# A helical minibinder on the strands and loops of a DUF1573 domain

The surface covered by this binder was a patch of β-strands and adjoining loops on a DUF1573 domain-containing protein from Cytophagia. It presented an exposed phenylalanine, several acidic side chains and a few basic ones. The 70-residue starting design lay across it with its third helix.

Target sequence: MKKILFSLVAFCVLQVAAAQEQVVATGPQIKFEETLFKFENIIQGDTVEHTFTFENVGTEPLKILSARGSCGCTVPKYSKDPIAPGEKGEVFVRFKSAGKRGMQNKTVTLITNMKDNQQVVLTIRGEVMLRDTEKPEE

Starting binder: DEEVERIVSQFSREEAERLLAMALYILRRLDEIAEELKRRGRYSPMAAFEARQPIRHLRYLARVRIAQLQ

In silico complex, binder last:
Amino acid sequence: MKKILFSLVAFCVLQVAAAQEQVVATGPQIKFEETLFKFENIIQGDTVEHTFTFENVGTEPLKILSARGSCGCTVPKYSKDPIAPGEKGEVFVRFKSAGKRGMQNKTVTLITNMKDNQQVVLTIRGEVMLRDTEKPEE
Amino acid sequence: DEEVERIVSQFSREEAERLLAMALYILRRLDEIAEELKRRGRYSPMAAFEARQPIRHLRYLARVRIAQLQ
Repeated sequence: MKKILFSLVAFCVLQVAAAQEQVVATGPQIKFEETLFKFENIIQGDTVEHTFTFENVGTEPLKILSARGSCGCTVPKYSKDPIAPGEKGEVFVRFKSAGKRGMQNKTVTLITNMKDNQQVVLTIRGEVMLRDTEKPEE
Repeated sequence: DEEVERIVSQFSREEAERLLAMALYILRRLDEIAEELKRRGRYSPMAAFEARQPIRHLRYLARVRIAQLQ
């Protein structure tokens, strides 16, 4: 009786230990809460700002190596230090609408230290309206 | 910035662990404040970003120091 009980306990401990070892080493892995920000209509000359939040859901430190906007009008800033597993960082994006009109789809391309699929694309989308030079209330 | 890095590089394990805990706490509080500001229509993405970066840097320095003292 006691030998069977000890064997069952030892077997259960081994199963729990094996389950704890099921964490797959993926390296750094980025997960954004969102990769698309839609802004409401703005008037040409206005500035749109948004911060994209991400988490490192991998097993190694995550680092954003570079960030590049699709045009000079789209300027990113990002967390510079490596982000430990389970921790968060940010990518701030500013879009300057001077000289733009109509539907805009501006992107920021991130290059990361992920082992696969190093590139991530963030999008700011929305419409830029022209200002009417005649006063509508007159 | 380099001065803060030099100071943290001299922390004991206990000091580095307290710094890490403080940084994590402040980041949680900043998240709560950001959500309240969004509900009130006063949220600034730029201000939220800038407020977090020095705290995330302290978090990083603390983690590096703790790892050195393993």

All structures and outcomes here were computed rather than measured, with each effect judged by comparing predicted interfaces. A script chose the mutations, and each mutant was made from and compared with the parent sequence, meaning the best design up to that point.

## The third helix along the target's strands

The first mutation was p.Arg56Pro. Binder Arg56, midway along the contact face, lay against target Lys88, Gly89 and Glu90, with a hydrogen bond to the Lys88 backbone and a salt bridge to Glu90. Predicted binding was much weaker, and the binder could not be placed reliably. Proline lacks the backbone amide hydrogen that a helix needs, so it probably distorted the helix as well as removing those contacts.

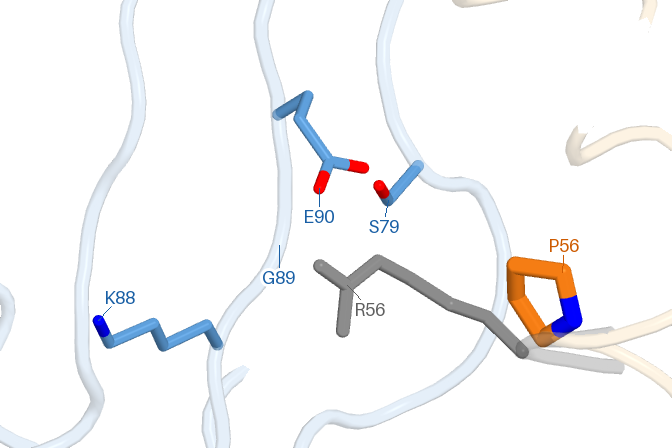
The p.Arg56Pro mutation overlaid on the parent pose, with the old side chain gray, the new one orange, and target Ser79, Lys88, Gly89 and Glu90 blue. Throughout, dashed lines are the polar contacts of just the one model drawn; the text goes by what most predictions agree on, which may be fewer bonds.

In p.Phe49Tyr/p.His57Glu, the binder's original phenylalanine had nestled among target Lys77, Tyr78, Glu90 and Phe92, and its histidine had hydrogen-bonded to target Asp81. This mutant had far weaker predicted binding and no dependable pose. A crowded hydroxyl or an acid facing Asp81 could have been responsible, but the pair could not distinguish them.

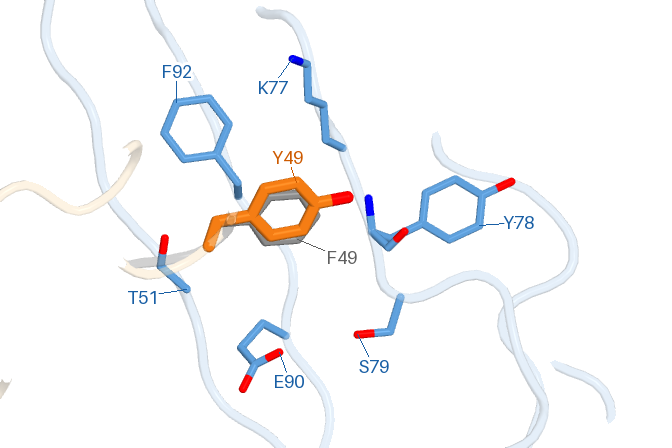
The p.Phe49Tyr mutation superposed on the parent pose, among target Lys77, Tyr78, Glu90 and Phe92.

The mutant p.Arg56His/p.His57Asp changed the binder's partners for target Glu90 and Asp81. Predicted binding was essentially unchanged, and the parent sequence stayed. Binder His56 touched and hydrogen-bonded to Glu90, Asp57 sat close to the like-charged Asp81, and binder Gln53 gained contact with target Ser79. Apparently neither original side chain was indispensable.

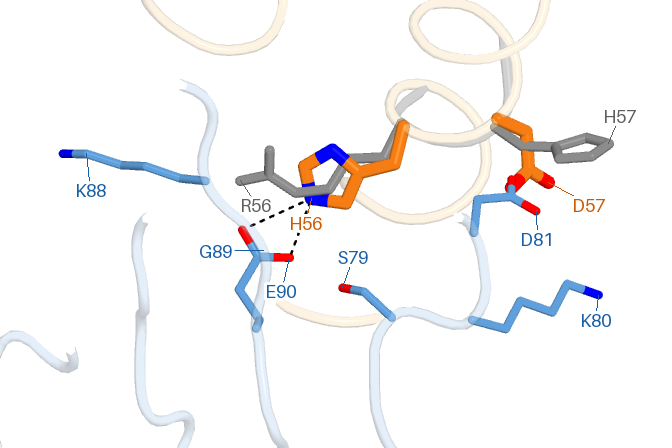
The p.Arg56His/p.His57Asp pair beside target Ser79, Asp81, Lys88 and Glu90.

Next came p.Pro45Leu/p.Arg56Glu. Binder Pro45 had rested on target Glu49, His50 and Phe92, with a backbone hydrogen bond to Thr51, while binder Arg56 paired with target Glu90. The prediction was for much weaker binding, without a reliable placement. Repulsion from Glu90 was a plausible cause, as was a poor fit for the larger leucine.

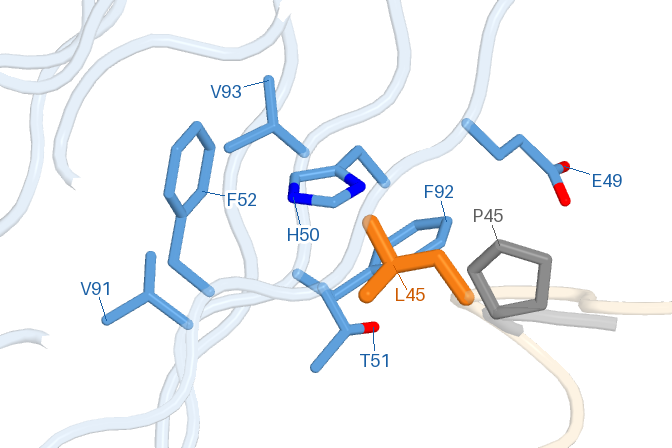
The p.Pro45Leu mutation overlaid on the parent pose, near target Glu49, His50, Thr51 and Phe92.

## The two ends of the contact face and the stretch between

At the C-terminal end of the face, p.Arg63His replaced an arginine that lay on target Glu87 and formed a salt bridge with it. Predicted binding became stronger, and this mutant became the parent sequence. Binder His63 hydrogen-bonded to Glu87 and touched both it and target Ala84. The compact ring may have fitted this corner of strand and loop better than a long, flexible chain.

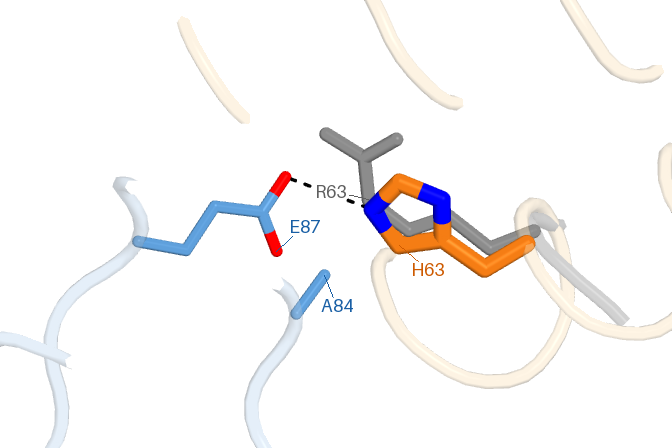
The p.Arg63His mutation with target Ala84 and Glu87.

With p.Met46Glu/p.Arg56Trp, the binder exchanged a methionine that touched target Phe92 and the arginine that spanned target Lys88 to Glu90. The pair gave stronger predicted binding, and both mutations were carried forward. Binder Glu46 stayed against Phe92 and formed salt bridges with target Lys77 and Arg94, despite the nearby target Glu49. Binder Trp56 lay on target Ser79 and Glu90.

Elsewhere, binder Pro45 and Gln53 lost their hydrogen bonds to target Thr51 and Ser79, respectively, and binder Arg52 kept only its salt bridge to Glu90. The new charge pairing, the broad indole surface or both presumably outweighed these losses.

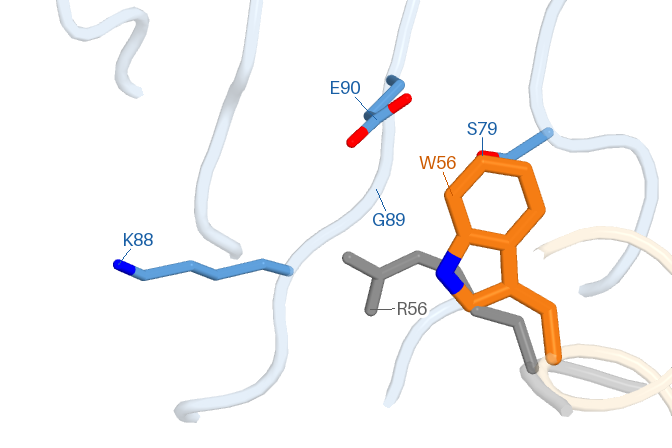
The p.Arg56Trp mutation with target Ser79, Lys88, Gly89 and Glu90.

## Around target Lys77, Glu90 and Phe92

The mutant p.Phe49Glu/p.Glu50Tyr altered the binder ring seated among these residues and the neighboring glutamate, which paired with target Lys77. Binding was predicted to be far weaker, and no trustworthy complex emerged. Trading a hydrophobic ring for an acid near target Glu90 seemed costly, although the tyrosine may have contributed.

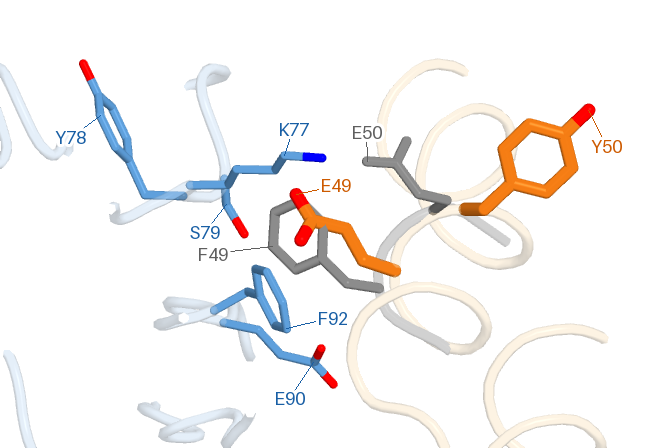
The p.Phe49Glu/p.Glu50Tyr pair superposed on the parent pose, with target Lys77, Tyr78, Glu90 and Phe92.

On its own, p.Glu50Lys reversed the charge of that partner of target Lys77. Weaker predicted binding followed. Binder Lys50 found no stable contact with the target, and the likely cost came from putting a positive charge near Lys77 where an attractive one had been.

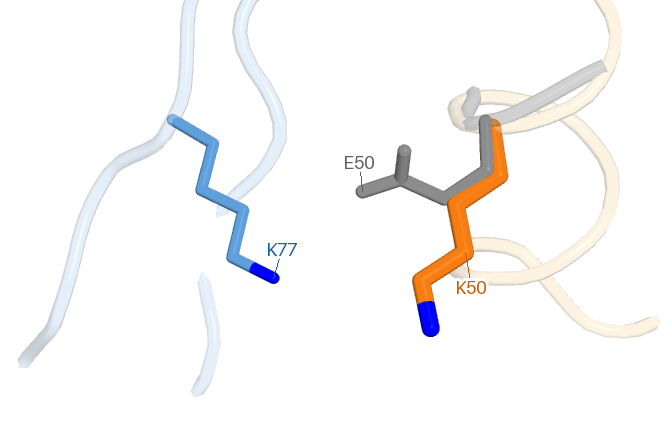
The p.Glu50Lys mutation and target Lys77.

Then p.Phe49Tyr was tried alone, adding just a hydroxyl to the ring that met target Lys77, Tyr78, Glu90 and Phe92. Predicted binding was much weaker, and the binder's position became uncertain. The site probably had no room for the hydroxyl, or no partner to repay its removal from water. This mutation could also have accounted for the earlier result with p.Phe49Tyr/p.His57Glu.

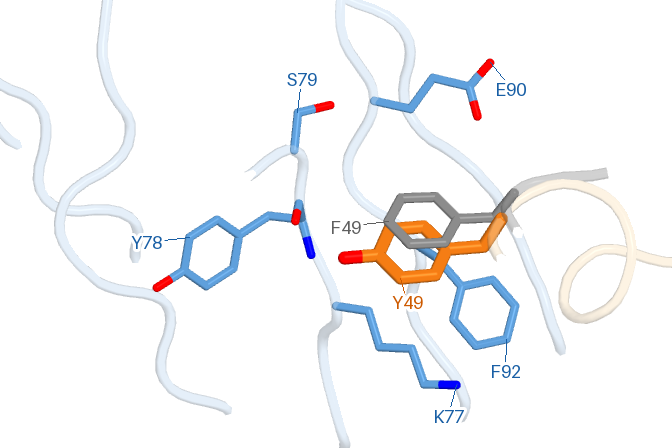
The p.Phe49Tyr mutation laid over the parent pose, with target Lys77, Tyr78, Ser79, Glu90 and Phe92.

In p.Arg52His/p.His57Ile, the outgoing binder residues had supplied a salt bridge to target Glu90 and a hydrogen bond to target Asp81, respectively. The result was far weaker predicted binding, with no settled pose. Position 57 had accepted aspartate in another background, which cast some suspicion on the loss of Arg52, but a nonpolar isoleucine against Asp81 might have been costly too.

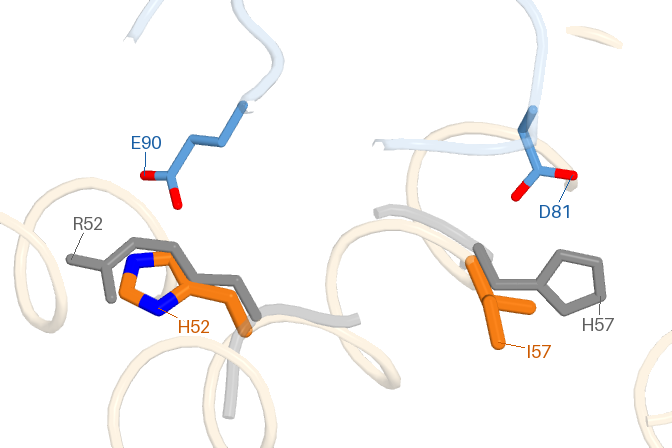
The p.Arg52His/p.His57Ile pair overlaid on the parent pose, with target Asp81 and Glu90.

## The corner at target Ala84 and Glu87

The mutation p.His63Lys put a long cation in place of the histidine that touched target Ala84 and hydrogen-bonded to Glu87. It made predicted binding much weaker. Binder Lys63 formed a salt bridge with Glu87 but left Ala84, and binder Arg59 lost its hydrogen bond to the target Lys88 backbone. Since histidine had also outdone arginine, shape seemed to matter more than charge here.

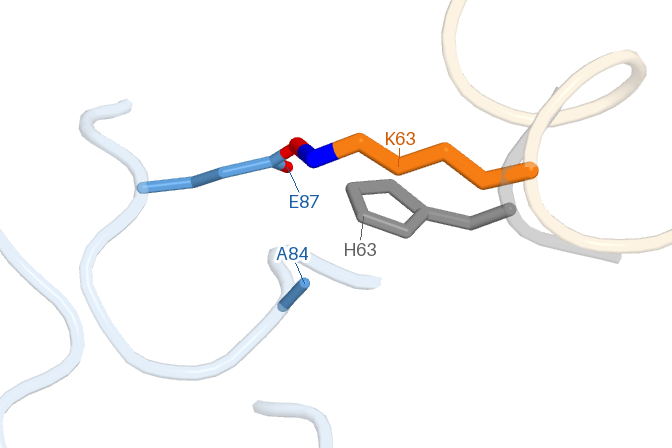
The p.His63Lys mutation beside target Ala84 and Glu87.

On the binder's second helix, p.Leu24Arg replaced a leucine that only grazed target Glu87. Predicted binding was stronger, and the mutation joined the parent sequence. Binder Arg24 reached Glu87 to form a salt bridge. The gain probably came from adding an attraction from a separate helix while binder Arg59 and His63 kept their own contacts with that glutamate.

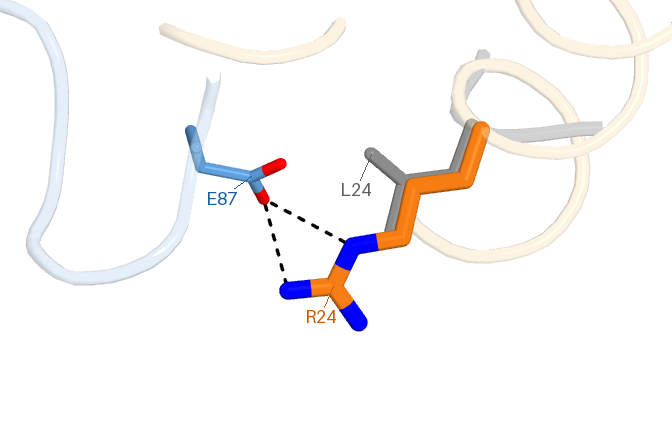
The p.Leu24Arg mutation and target Glu87.

## The early turns of the third helix

The mutant p.Pro45Met/p.Glu46Gln changed the proline resting on target Glu49, His50 and Phe92, and the glutamate paired with target Lys77 and Arg94. Predicted binding came out far weaker. Binder Met45 kept the proline's contacts and added target Thr51, while Gln46 stayed on Phe92 and traded its salt bridges for a hydrogen bond to Arg94. Binder Gln53, Trp56 and His57 also gained contacts, so the contacts alone did not explain so large a drop. Loss of the charge or of proline's rigidity may have mattered.

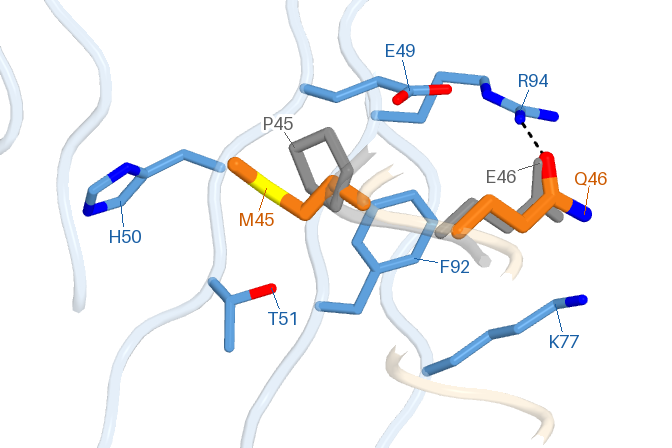
The p.Pro45Met/p.Glu46Gln pair with target Glu49, His50, Thr51, Lys77, Phe92 and Arg94.

A little further along, p.Phe49Ala/p.Arg52Met replaced the ring beside target Tyr78 and Phe92 and the arginine paired with target Glu90. Much weaker binding was predicted, and the complex could not be modelled with confidence. Alanine probably left a gap where the ring had been, and methionine could not form a salt bridge, but their shares of the loss were not separable.

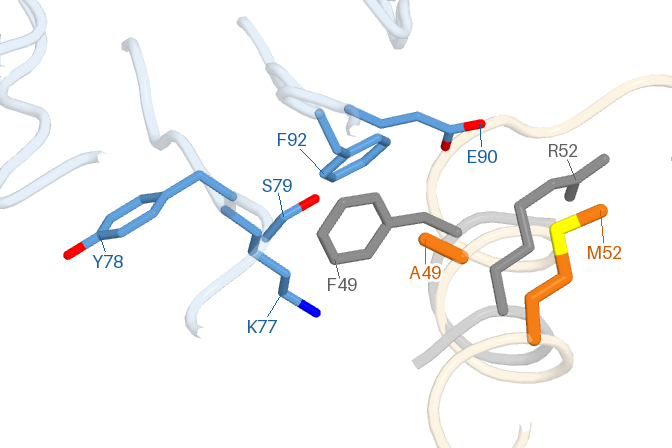
The p.Phe49Ala/p.Arg52Met pair superposed on the parent pose, with target Lys77, Tyr78, Glu90 and Phe92.

## The strand at target Glu87 and Lys88

Binder Arg59 lay along target Glu87, formed a salt bridge with it and hydrogen-bonded to the target Lys88 backbone. Shortening it with p.Arg59Asn left predicted binding far weaker. Asn59 retained only a hydrogen bond to Glu87. Binder Trp56 shifted from target Glu90 to Lys88, while binder Arg52 and Gln53 gained contacts with Glu90. Asparagine apparently lacked the reach and charge to hold this strand as arginine had.

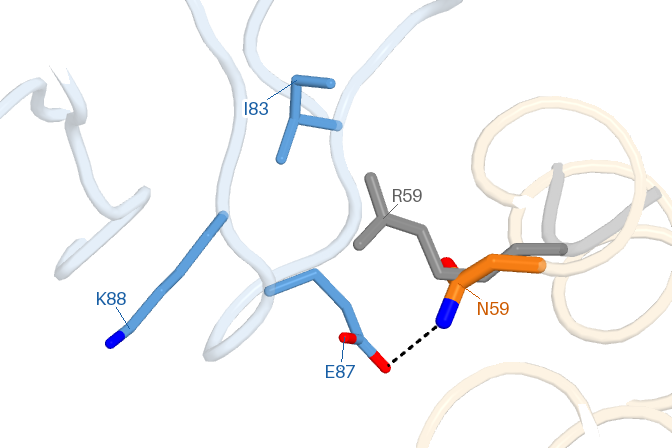
The p.Arg59Asn mutation with target Ile83, Glu87 and Lys88.

The mutation p.Arg59Leu replaced the same partner of target Glu87 and Lys88 with a hydrophobic residue. Predicted binding was weaker than for the parent sequence, though less markedly than with asparagine. Binder Leu59 still leaned on Glu87 without the polar bonds, and binder Trp56 gained contact with target Gly89. Leucine may have mimicked arginine's aliphatic stem while offering no substitute for its charged tip.

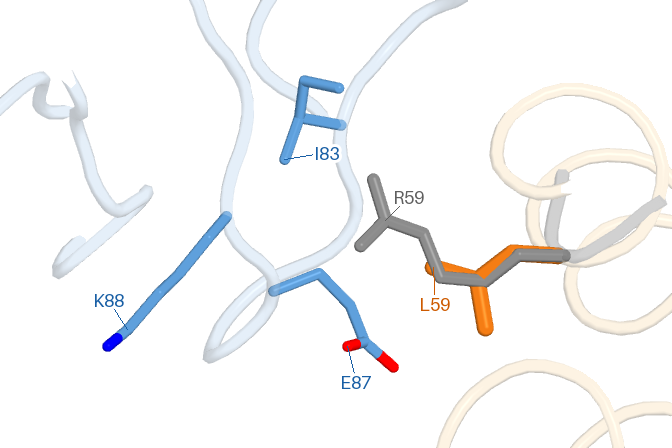
The p.Arg59Leu mutation near target Ile83, Glu87 and Lys88.

## Target Phe92 and the Asp81 loop

In p.Glu46Trp, an indole replaced the binder glutamate that touched target Phe92, paired with Lys77 and Arg94, and sat near target Glu49. Predicted binding stayed about level, so the parent sequence was retained. Binder Trp46 lay against Lys77 and Phe92, and binder Glu50 also lost its salt bridge to Lys77. Broader packing and relief of the repulsion from Glu49 may have balanced the lost charge pairs.

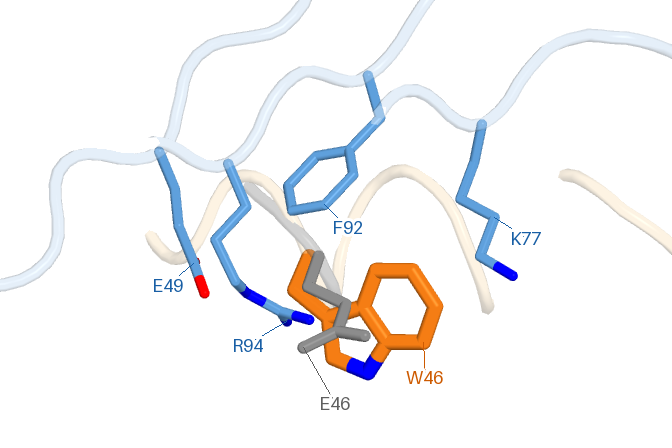
The p.Glu46Trp mutation with target Glu49, Lys77, Phe92 and Arg94.

The mutation p.Tyr60Glu replaced a binder ring that covered target Asp81 and Pro82 in the loop. Predicted binding was much weaker, with no convincing placement. Glutamate probably made a poor surface for the proline and may also have been repelled by Asp81.

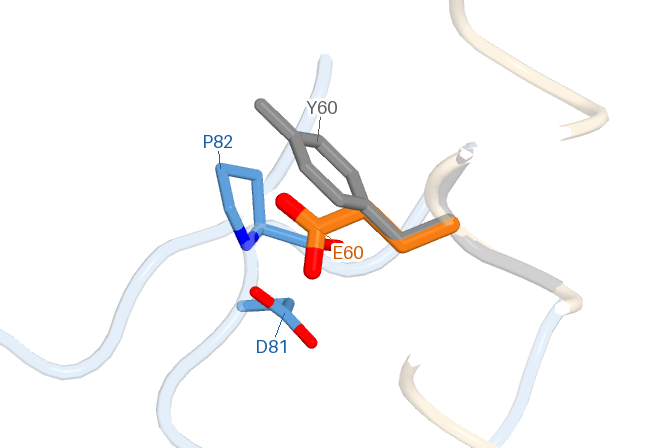
The p.Tyr60Glu mutation overlaid on the parent pose, with target Asp81 and Pro82.

With p.Tyr60Arg, the same ring over target Asp81 and Pro82 gave way to a positive side chain. This too produced far weaker predicted binding. Binder Arg60 still touched both residues, and binder Trp56 gained contact with target Ser79, so the contacts gave no clear explanation. The poor showing of both charges suggested that the loop preferred a flat aromatic ring.

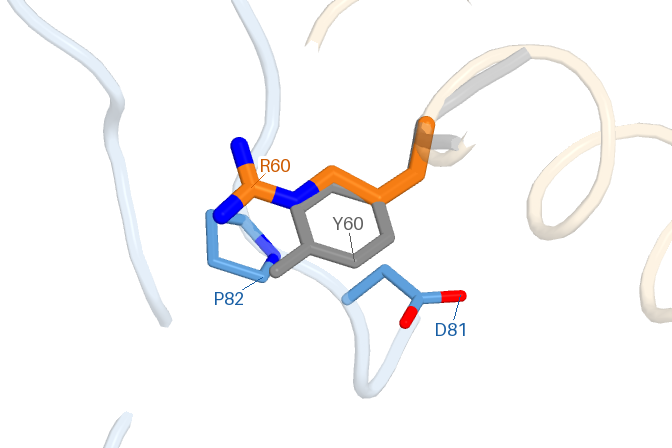
The p.Tyr60Arg mutation beside target Asp81 and Pro82.

## The interface as a whole

The best design carried p.Leu24Arg/p.Met46Glu/p.Arg56Trp/p.Arg63His. Its predicted binding was much stronger than that of the starting design, and its interface was modelled with confidence.

Final binder: DEEVERIVSQFSREEAERLLAMARYILRRLDEIAEELKRRGRYSPEAAFEARQPIWHLRYLAHVRIAQLQ

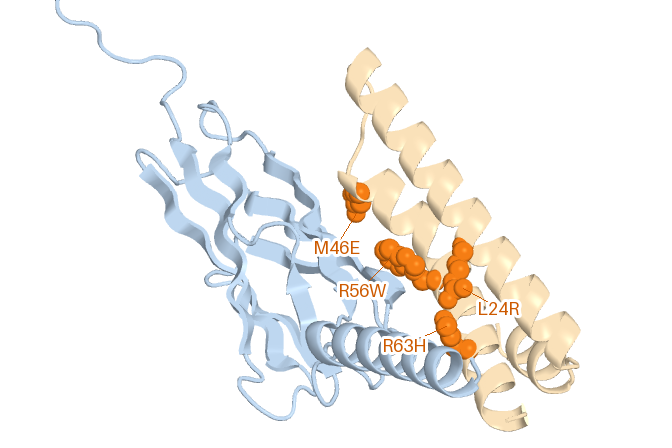
The final complex, with the target pale blue, the binder pale orange and the side chains that differ from the start shown as orange spheres.

The predictions favored a helix with closely fitted rings: binder Phe49 among target Lys77, Tyr78, Glu90 and Phe92, binder Tyr60 over target Asp81 and Pro82, and binder His63 against target Ala84 and Glu87. Around these they favored complementary charges, with binder Arg24 and Arg59 reaching target Glu87 and binder Glu50 facing target Lys77. Binder Pro45 and Arg52 also looked worth keeping, although neither was mutated alone.

There was more freedom at binder position 46, where glutamate and tryptophan performed alike, and at 56, where histidine and tryptophan were each accommodated as part of a pair. The changes to avoid were proline in the middle of the helix, even one added hydroxyl on Phe49, a charged residue in place of Tyr60, a shorter side chain at 59, and lysine at 50 or 63. On this largely acidic surface, the predictions rewarded added positive charge where it supplied a new contact without displacing a well-seated ring.